The surface this nanobody covered on acylphosphatase was a helical face and the β-strand beside it, a mix of polar, charged and hydrophobic side chains. Every structure here was predicted, and every verdict on binding was computed from those models rather than measured.

Target: MIGSHISIYGEVQGSGFRSWAKEESLKLNLSGWARKASDGSIEIFVQGEQESVNSFISLCWDGPSFAHVDDVLAQDGQHDEGLVGFEIY

Starting nanobody: QVQLVESGGGSVQAGGSLRLSCAASGSTSSINAMAWFRQAPGKGREGVAVIQVNGAKYDAVKGRFTISQDNAKNTLYLQMNSLKPEDTAMYYCAATEFVPIPGYPGVYRVKAYWGQGTQVTVSS

Predicted starting complex, target first:
Amino acid sequence: MIGSHISIYGEVQGSGFRSWAKEESLKLNLSGWARKASDGSIEIFVQGEQESVNSFISLCWDGPSFAHVDDVLAQDGQHDEGLVGFEIY
Amino acid sequence: QVQLVESGGGSVQAGGSLRLSCAASGSTSSINAMAWFRQAPGKGREGVAVIQVNGAKYDAVKGRFTISQDNAKNTLYLQMNSLKPEDTAMYYCAATEFVPIPGYPGVYRVKAYWGQGTQVTVSS
């Protein structure tokens, strides 16, 4: 079990990115959260099996159809056993 | 630098099958995942399938499309069965690597490489 903090830059706020992230996380059996950041990015935390987390990160380059992604950063994070499901903030 | 070249696209009747190939060359040892994406006319690009370097797979078009790679992991395949007109799109091979950022342990830029695409057209 691993966690990752992901920052998505581009024309990504208002695109349905957080809802997309929730749907993809459920398909990959991940838990986490997503939020809009004040710098215009989308911040996502996901946790679960390493292969599923890595697949989620790779899919972030596409996102929902209305998003235009310019850059993706990922940072290692700790698994939070108190976090179940996927929250949109 | 990684170069990706797709092949195997073409026209096929609904219900038919195609197998797409993607040849990877260059600095491939740092790739953590390879994937197929597609883009239909007037739509955004969407993920179709992902395979991790260790063989783990994610498949968004379950039951009809199968992603695979050869033992050398330099060639990626997409087996497309039971094709439908809505599968008509340009199909792109992609690869990602996690590039460490100097001075920031545990932080990575996720770099993507894209092929030029191969057209798949499914007629009814």
């Amino acid at each position: 079990m691993i966690g990752s903090h992901i920052s998505i830059y581009g024309e990504v706020q208002g695109s349905g990115f957080r809802s997309w992230a929730k749907e993809e996380s459920l398909k990959l059996n991940l838990s986490g959260w997503a939020r809009k950041a004040s710098d215009g990015s989308i911040e996502i935390f996901v946790q679960g099996e390493q292969e599923s987390v890595n697949s989620f990160i790779s899919l972030c380059w596409d996102g929902p159809s209305f998003a235009h992604v310019d850059d993706v950063l990922a940072q290692d994070g700790q698994h939070d056993e108190g976090l179940v499901g996927f929250e949109i903030y | 630098q990684v170069q990706l070249v797709e092949s195997g696209g073409g026209s096929v009747q609904a219900g038919g099958s195609l197998r797409l190939s993607c040849a990877a060359s260059g600095s491939t040892s740092s790739i953590n995942a390879m994937a197929w994406f597609r883009q239909a006319p007037g739509k955004g690009r969407e993920g179709v399938a992902v395979i991790q370097v260790n063989g783990a797979k994610y498949d968004a078009v379950k039951g009809r499309f199968t992603i695979s790679q050869d033992n050398a992991k330099n060639t990626l395949y997409l087996q497309m069965n039971s094709l439908k007109p809505e599968d008509t799109a340009m199909y792109y091979c992609a690869a990602t690597e996690f590039v460490p950022i100097p001075g920031y342990p545990g932080v990575y830029r996720v770099k993507a490489y894209w092929g030029q695409g191969t057209q798949v057209t499914v007629s009814s």

Numbering runs sequentially along each chain, without an antibody scheme, and residues are the binder's unless marked as the target's. At the start, CDR3 paired backbone to backbone with the strand at target V72, A74 and D76, while CDR2, the framework and other CDR3 residues met the helices. Each candidate was built from and compared with the reference, the best design so far.

The first candidate had V to I at position 107, Y to F at 108 and A to K at 112. V107 had rested on target Q75, Y108's backbone had paired with target A74, and A112 had leaned on target W61. This variant was predicted to bind less avidly than the reference. It had no reliable pose, so the cause stayed unclear.

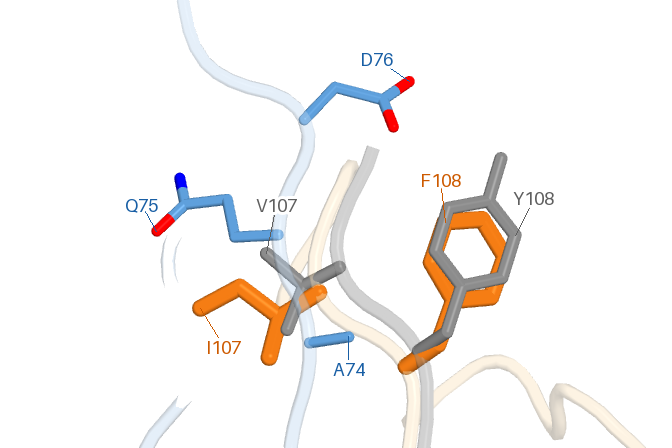
Y to F at 108 and V to I at 107 are shown by target A74, Q75 and D76, with old side chains gray, new ones orange and target residues blue. Only one of the repeated predictions is pictured each time, with dashes for its possible hydrogen bonds; only those that persist from model to model count as bonds in the text.

Next came V to E at position 50, which had grazed target S55, A to V at 56, which had sat against target E51, and again Y to F at 108. Predicted affinity decreased. The binder could not be placed with confidence, leaving no contacts to explain why.

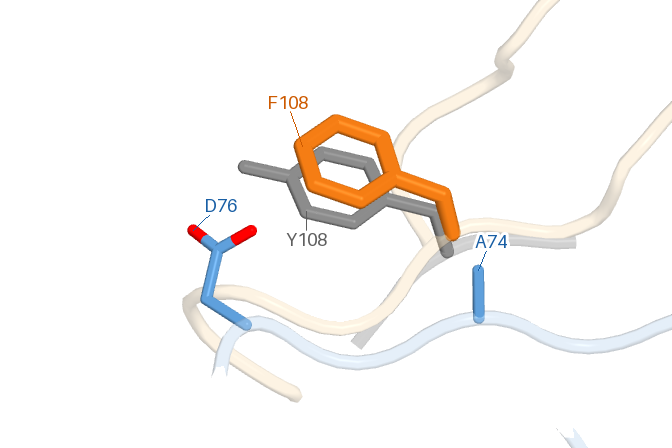
Y to F at 108 is shown by target A74 and D76.

Take F to L at position 98, Y to I at 108 and R to K at 109. F98 had covered target N54 and I57, while R109 had formed a salt bridge with target D71 and lain against target L73. The set hurt predicted binding. No dependable pose emerged, though losing the ring or the guanidinium group may have mattered.

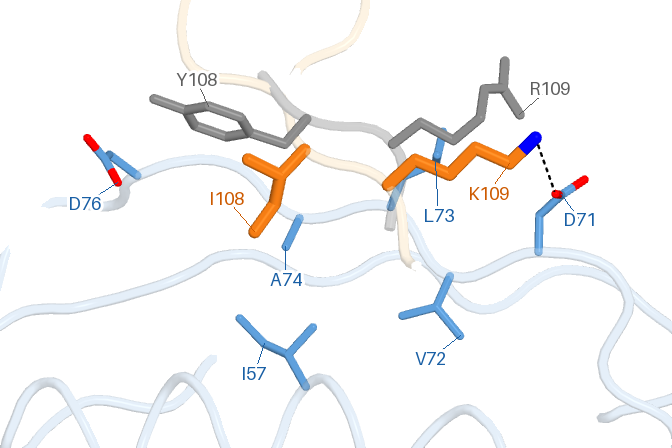
R to K at 109 and Y to I at 108 appear with target I57, D71, L73 and A74.

Another candidate combined N to E at position 54, I to V at 101 and V to I at 110. The first two had brushed target E51 and L73, respectively, and V110 had nestled against target I57 and V72. It was expected to bind about as well as the reference, which stayed in place. I110 also reached target W61 and A74, V101 changed little and E54 found no stable partner, so extra packing brought no net benefit.

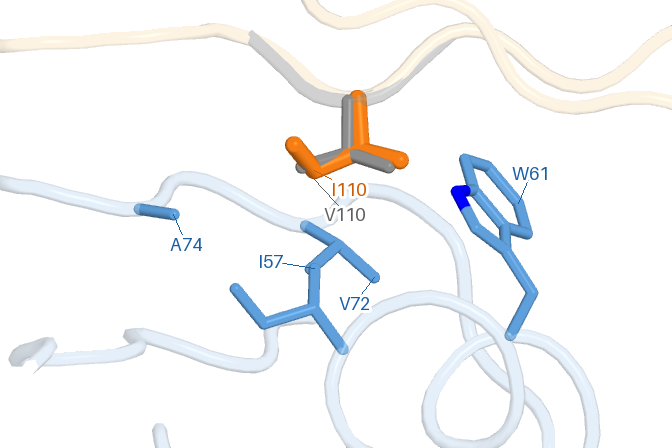
V to I at 110 appears among target I57, W61, V72 and A74.

Then came A to L at position 33 in CDR1, which had hardly reached target S58, and V to G at 107, which had rested on target Q75. Computed affinity increased, and both were carried forward. L33 lay against target S55 and S58, probably filling space that alanine had left. G107 made little contact, but the P105 and G106 backbones gained hydrogen bonds to target Q75, perhaps because glycine let the loop settle.

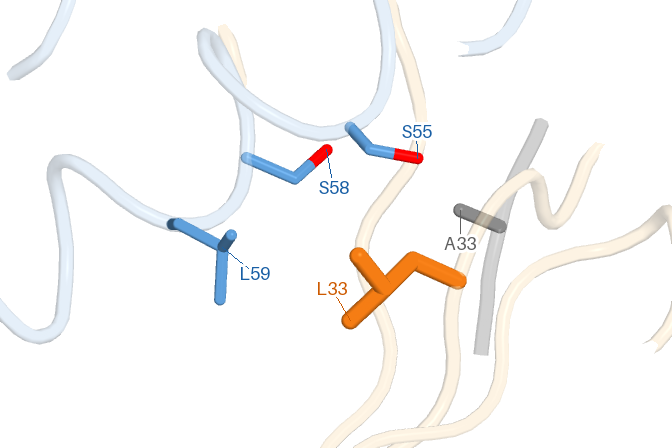
A to L at 33 is drawn with target S55, S58 and L59.

Consider V to S at position 53, T to V at 96 and Y to R at 104. Only T96 had held a steady contact, touching and hydrogen bonding to target S58. The trio helped predicted binding and joined the reference. V96 kept the packing without the hydroxyl, R104 hydrogen bonded to target Q75, and Q52 to target N54. Those new bonds may have outweighed the lost one.

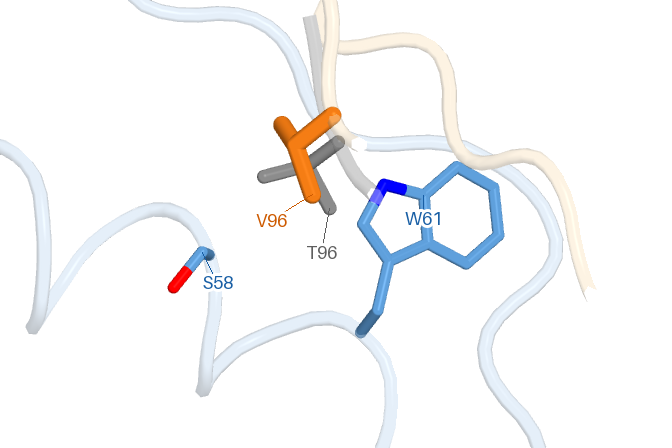
T to V at 96 is drawn with target S58 and W61.

The next candidate carried V to Y at position 50, I to V at 101 and A to G at 112, where the old residues had met target S55, L73 (faintly) and W61, respectively. It was predicted to bind more avidly and became the reference. Y50 reached target L59, while V101 and G112 made only glancing contact. Covering that leucine plausibly helped, although F37 lost its hold on target L59 and D62.

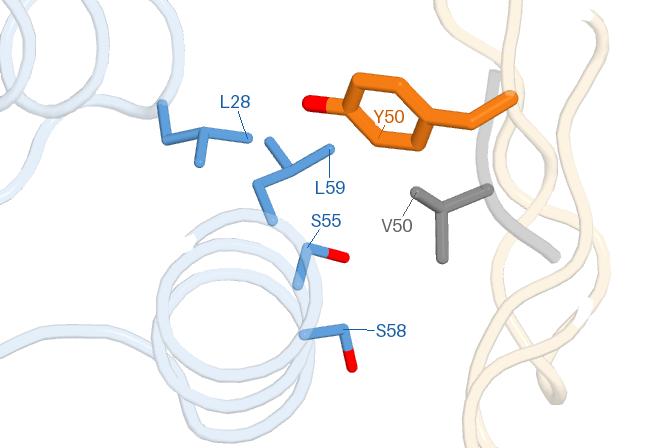
V to Y at 50 is shown with target L28, S55, S58 and L59.

Q to K at position 52, Y to N at 58 and F to S at 98 followed. Q52 had touched target E51 and hydrogen bonded to target S55, Y58 had skimmed target K27, and F98 had covered target N54 and I57. Predicted affinity fell sharply. With no trustworthy pose, blaming the lost F98 ring would be a guess.

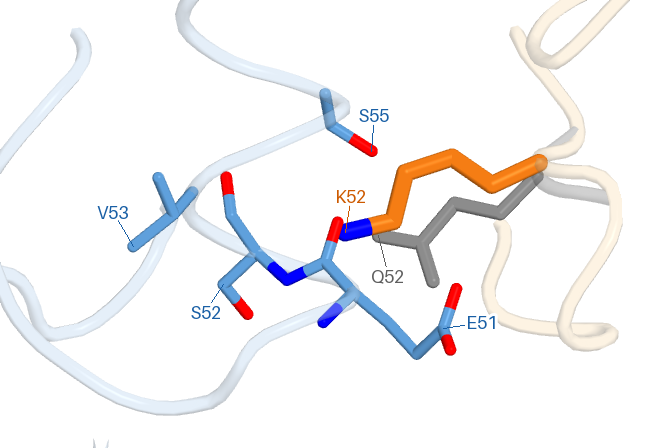
Q to K at 52 is overlaid on the earlier design's pose, by target E51, S52, V53 and S55.

Now for Y to S at position 50, Y to F at 108 and Y to S at 113. These tyrosines had respectively contacted target L59, paired with the backbone of target A74 and grazed target W61. The mutations hurt modelled binding. Contacts at 108 and 113 persisted, but S50 had no steady partner and L33 left target S55, suggesting that thinner helix coverage was the cost.

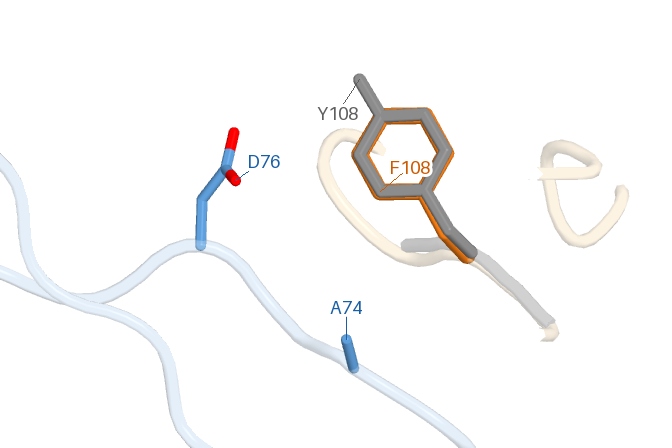
Y to F at 108 appears beside target A74 and D76.

A CDR2 candidate had Y to V at position 50, Q to L at 52 and Y to R at 58. Y50 had lain on target L59, Q52 on target E51 and S55, and Y58 lightly on target K27. It was expected to bind more avidly, and all three were kept. V50 made no lasting contact, but L52 spanned target S55 and L59, and F37 met target W61 and D62. R58 formed a salt bridge with target E24, despite the like charge of target K27 nearby. Both hydrophobic cover and charge pairing may have contributed.

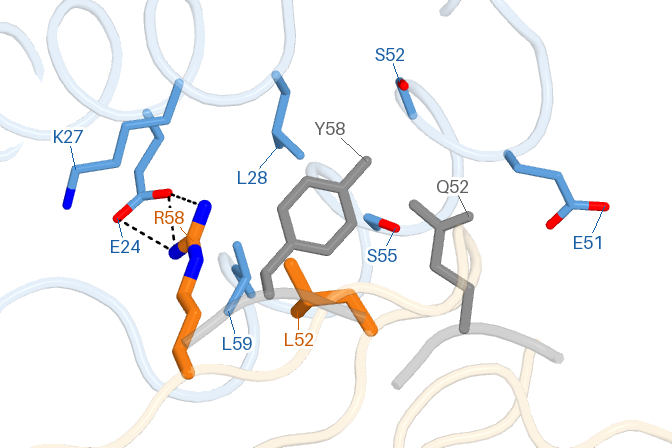
Q to L at 52 and Y to R at 58 are shown with target E24, K27, S55 and L59.

In CDR3, G to S at position 106, Y to N at 108 and V to I at 110 altered the residues whose backbones had paired with target D76, A74 and V72. Computed affinity dropped steeply, and the pose was uncertain. Isoleucine at 110 had been tolerated earlier, so the other two were likelier suspects, possibly through disturbed strand pairing.

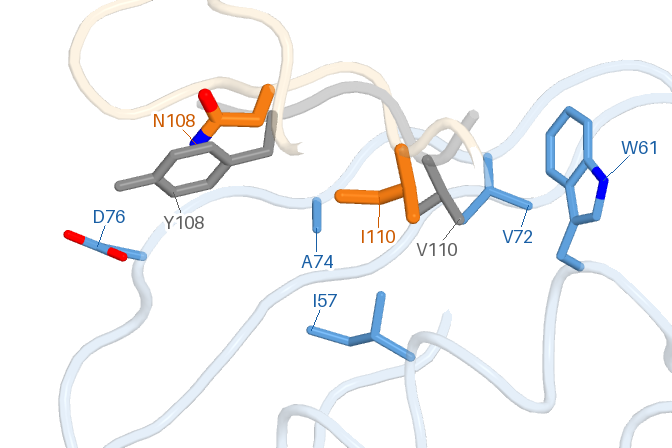
V to I at 110 and Y to N at 108 appear with target I57, W61, V72, A74 and D76.

Let's talk about L to Q at position 33, F to Q at 98 and Y to F at 108. L33 had covered target S58 and L59, and F98 target N54 and I57. Predicted binding suffered badly. Both glutamines hydrogen bonded to target S58, and F108 kept the backbone pairing. Polar bonds apparently made poor substitutes for nonpolar packing here, perhaps because amides must shed water to form them.

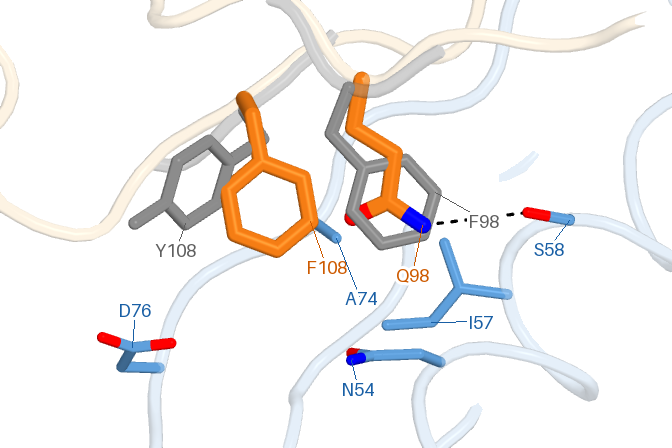
Y to F at 108 and F to Q at 98 are drawn with target N54, I57, S58, A74 and D76.

Another candidate brought N to R at position 32, L to I at 33 and Y to V at 108. N32 had brushed target N54 and S58, L33 had covered target S58 and L59, and Y108 had held target A74 through its backbone. It was predicted to bind more avidly and became the reference. R32 remained peripheral, I33 kept target S58, and V108 added packing against target A74. Valine's β-branched shape favors strands, which may have suited this pairing.

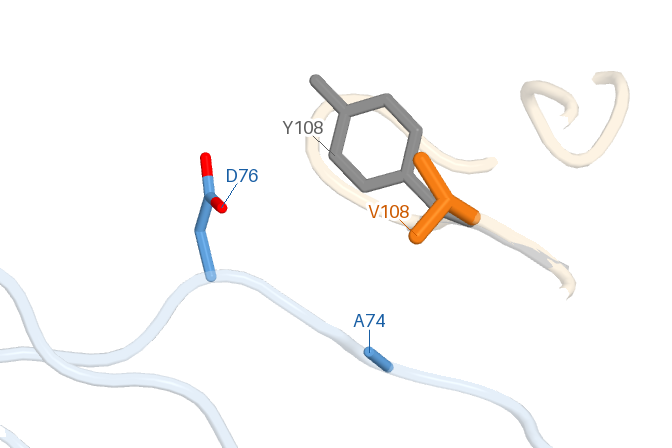
Y to V at 108 is shown by target A74 and D76.

Next were S to G at position 53, N to L at 54 and F to P at 98. S53 had engaged target N54 and S55, the binder's N54 had met target E51, and F98 had spanned target N54, I57 and S58. Modelled affinity decreased greatly. L54 still reached target E51, but G53 and P98 scarcely met the helix, a likely source of the loss.

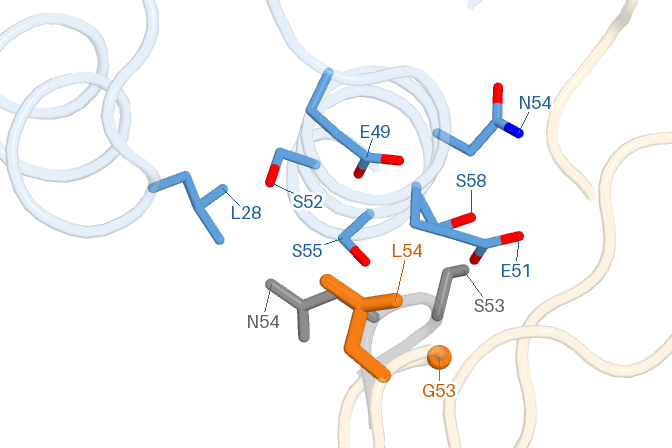
S to G at 53 and N to L at 54 appear with target E51, N54, S55 and S58.

Turn to N to L at position 54, F to Y at 98 and R to H at 109. The old residues had respectively touched target E51, covered the patch around target I57 and bridged to target D71. The set hurt predicted binding severely. L54 slipped off target E51, and Y98 kept target I57 while hydrogen bonding to target N54. H109 offered only a hydrogen bond to target D71 and lost target L73, which probably cost affinity even though R45 gained a salt bridge with target D62.

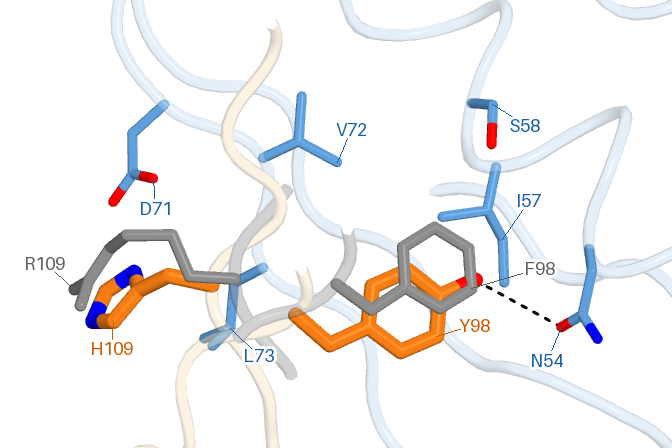
F to Y at 98 and R to H at 109 are shown with target N54, I57, D71 and L73.

V to T at position 96, G to V at 107 and V to Y at 108 restored starting residues. V96 had rested on target S58 and W61, G107 had skimmed target A74 and Q75, and V108 had fitted against target A74. This candidate was expected to bind far less avidly. The pose shifted, T96 traded packing for a hydrogen bond to target S58, and Y108 kept only its backbone bond. V107 regained target Q75, apparently too little to compensate.

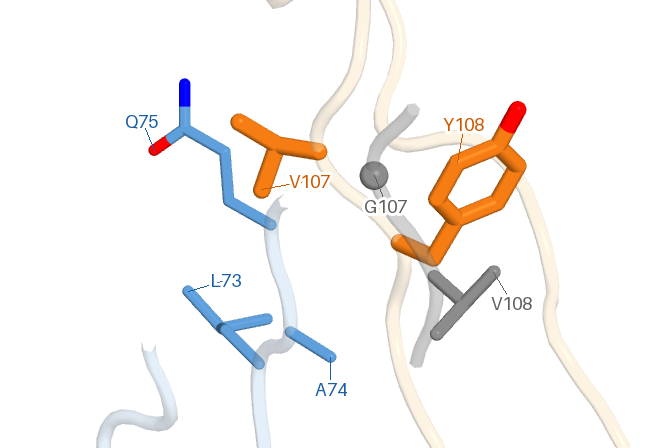
V to Y at 108 and G to V at 107 are drawn with target L73, A74 and Q75.

The best design overall was the one that introduced R32, I33 and V108. It had a confidently modelled interface and was predicted to bind far better than the start.

Final nanobody: QVQLVESGGGSVQAGGSLRLSCAASGSTSSIRIMAWFRQAPGKGREGVAVILSNGAKRDAVKGRFTISQDNAKNTLYLQMNSLKPEDTAMYYCAAVEFVPVPGRPGGVRVKGYWGQGTQVTVSS

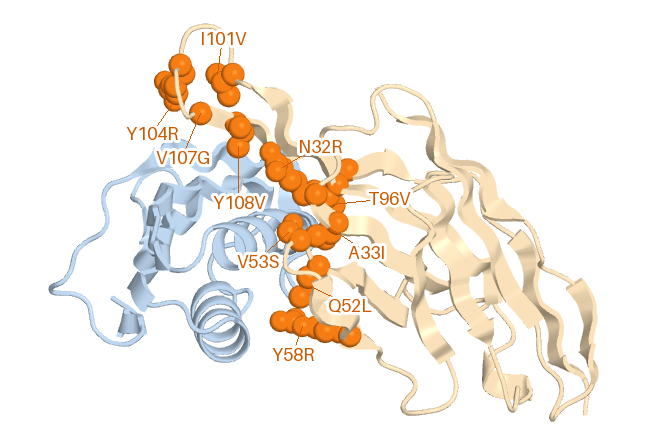
The whole final complex is shown with the target pale blue, the binder pale orange and side chains that differ from the start as orange spheres.

Since mutations always came in groups, preferences at single positions are inferences. Along the strand, the predictions favored backbone pairing through G106, V108 and V110, with glycine at 107, arginine at 104 by target Q75 and arginine at 109 opposite target D71. On the helices they favored nonpolar cover: isoleucine or leucine at 33, leucine at 52, valine at 96 and phenylalanine at 98, with framework F37 and W114 against target W61. Serine at 53, asparagine at 54 and an arginine at 58 reaching target E24 supplied the polar side chains there.

The predictions argued against putting polar residues in place of the packing at 33, 96 or 98. Every candidate that replaced F98 or R109 fared worse, even with a similar side chain, as did every one with phenylalanine, isoleucine or asparagine at 108.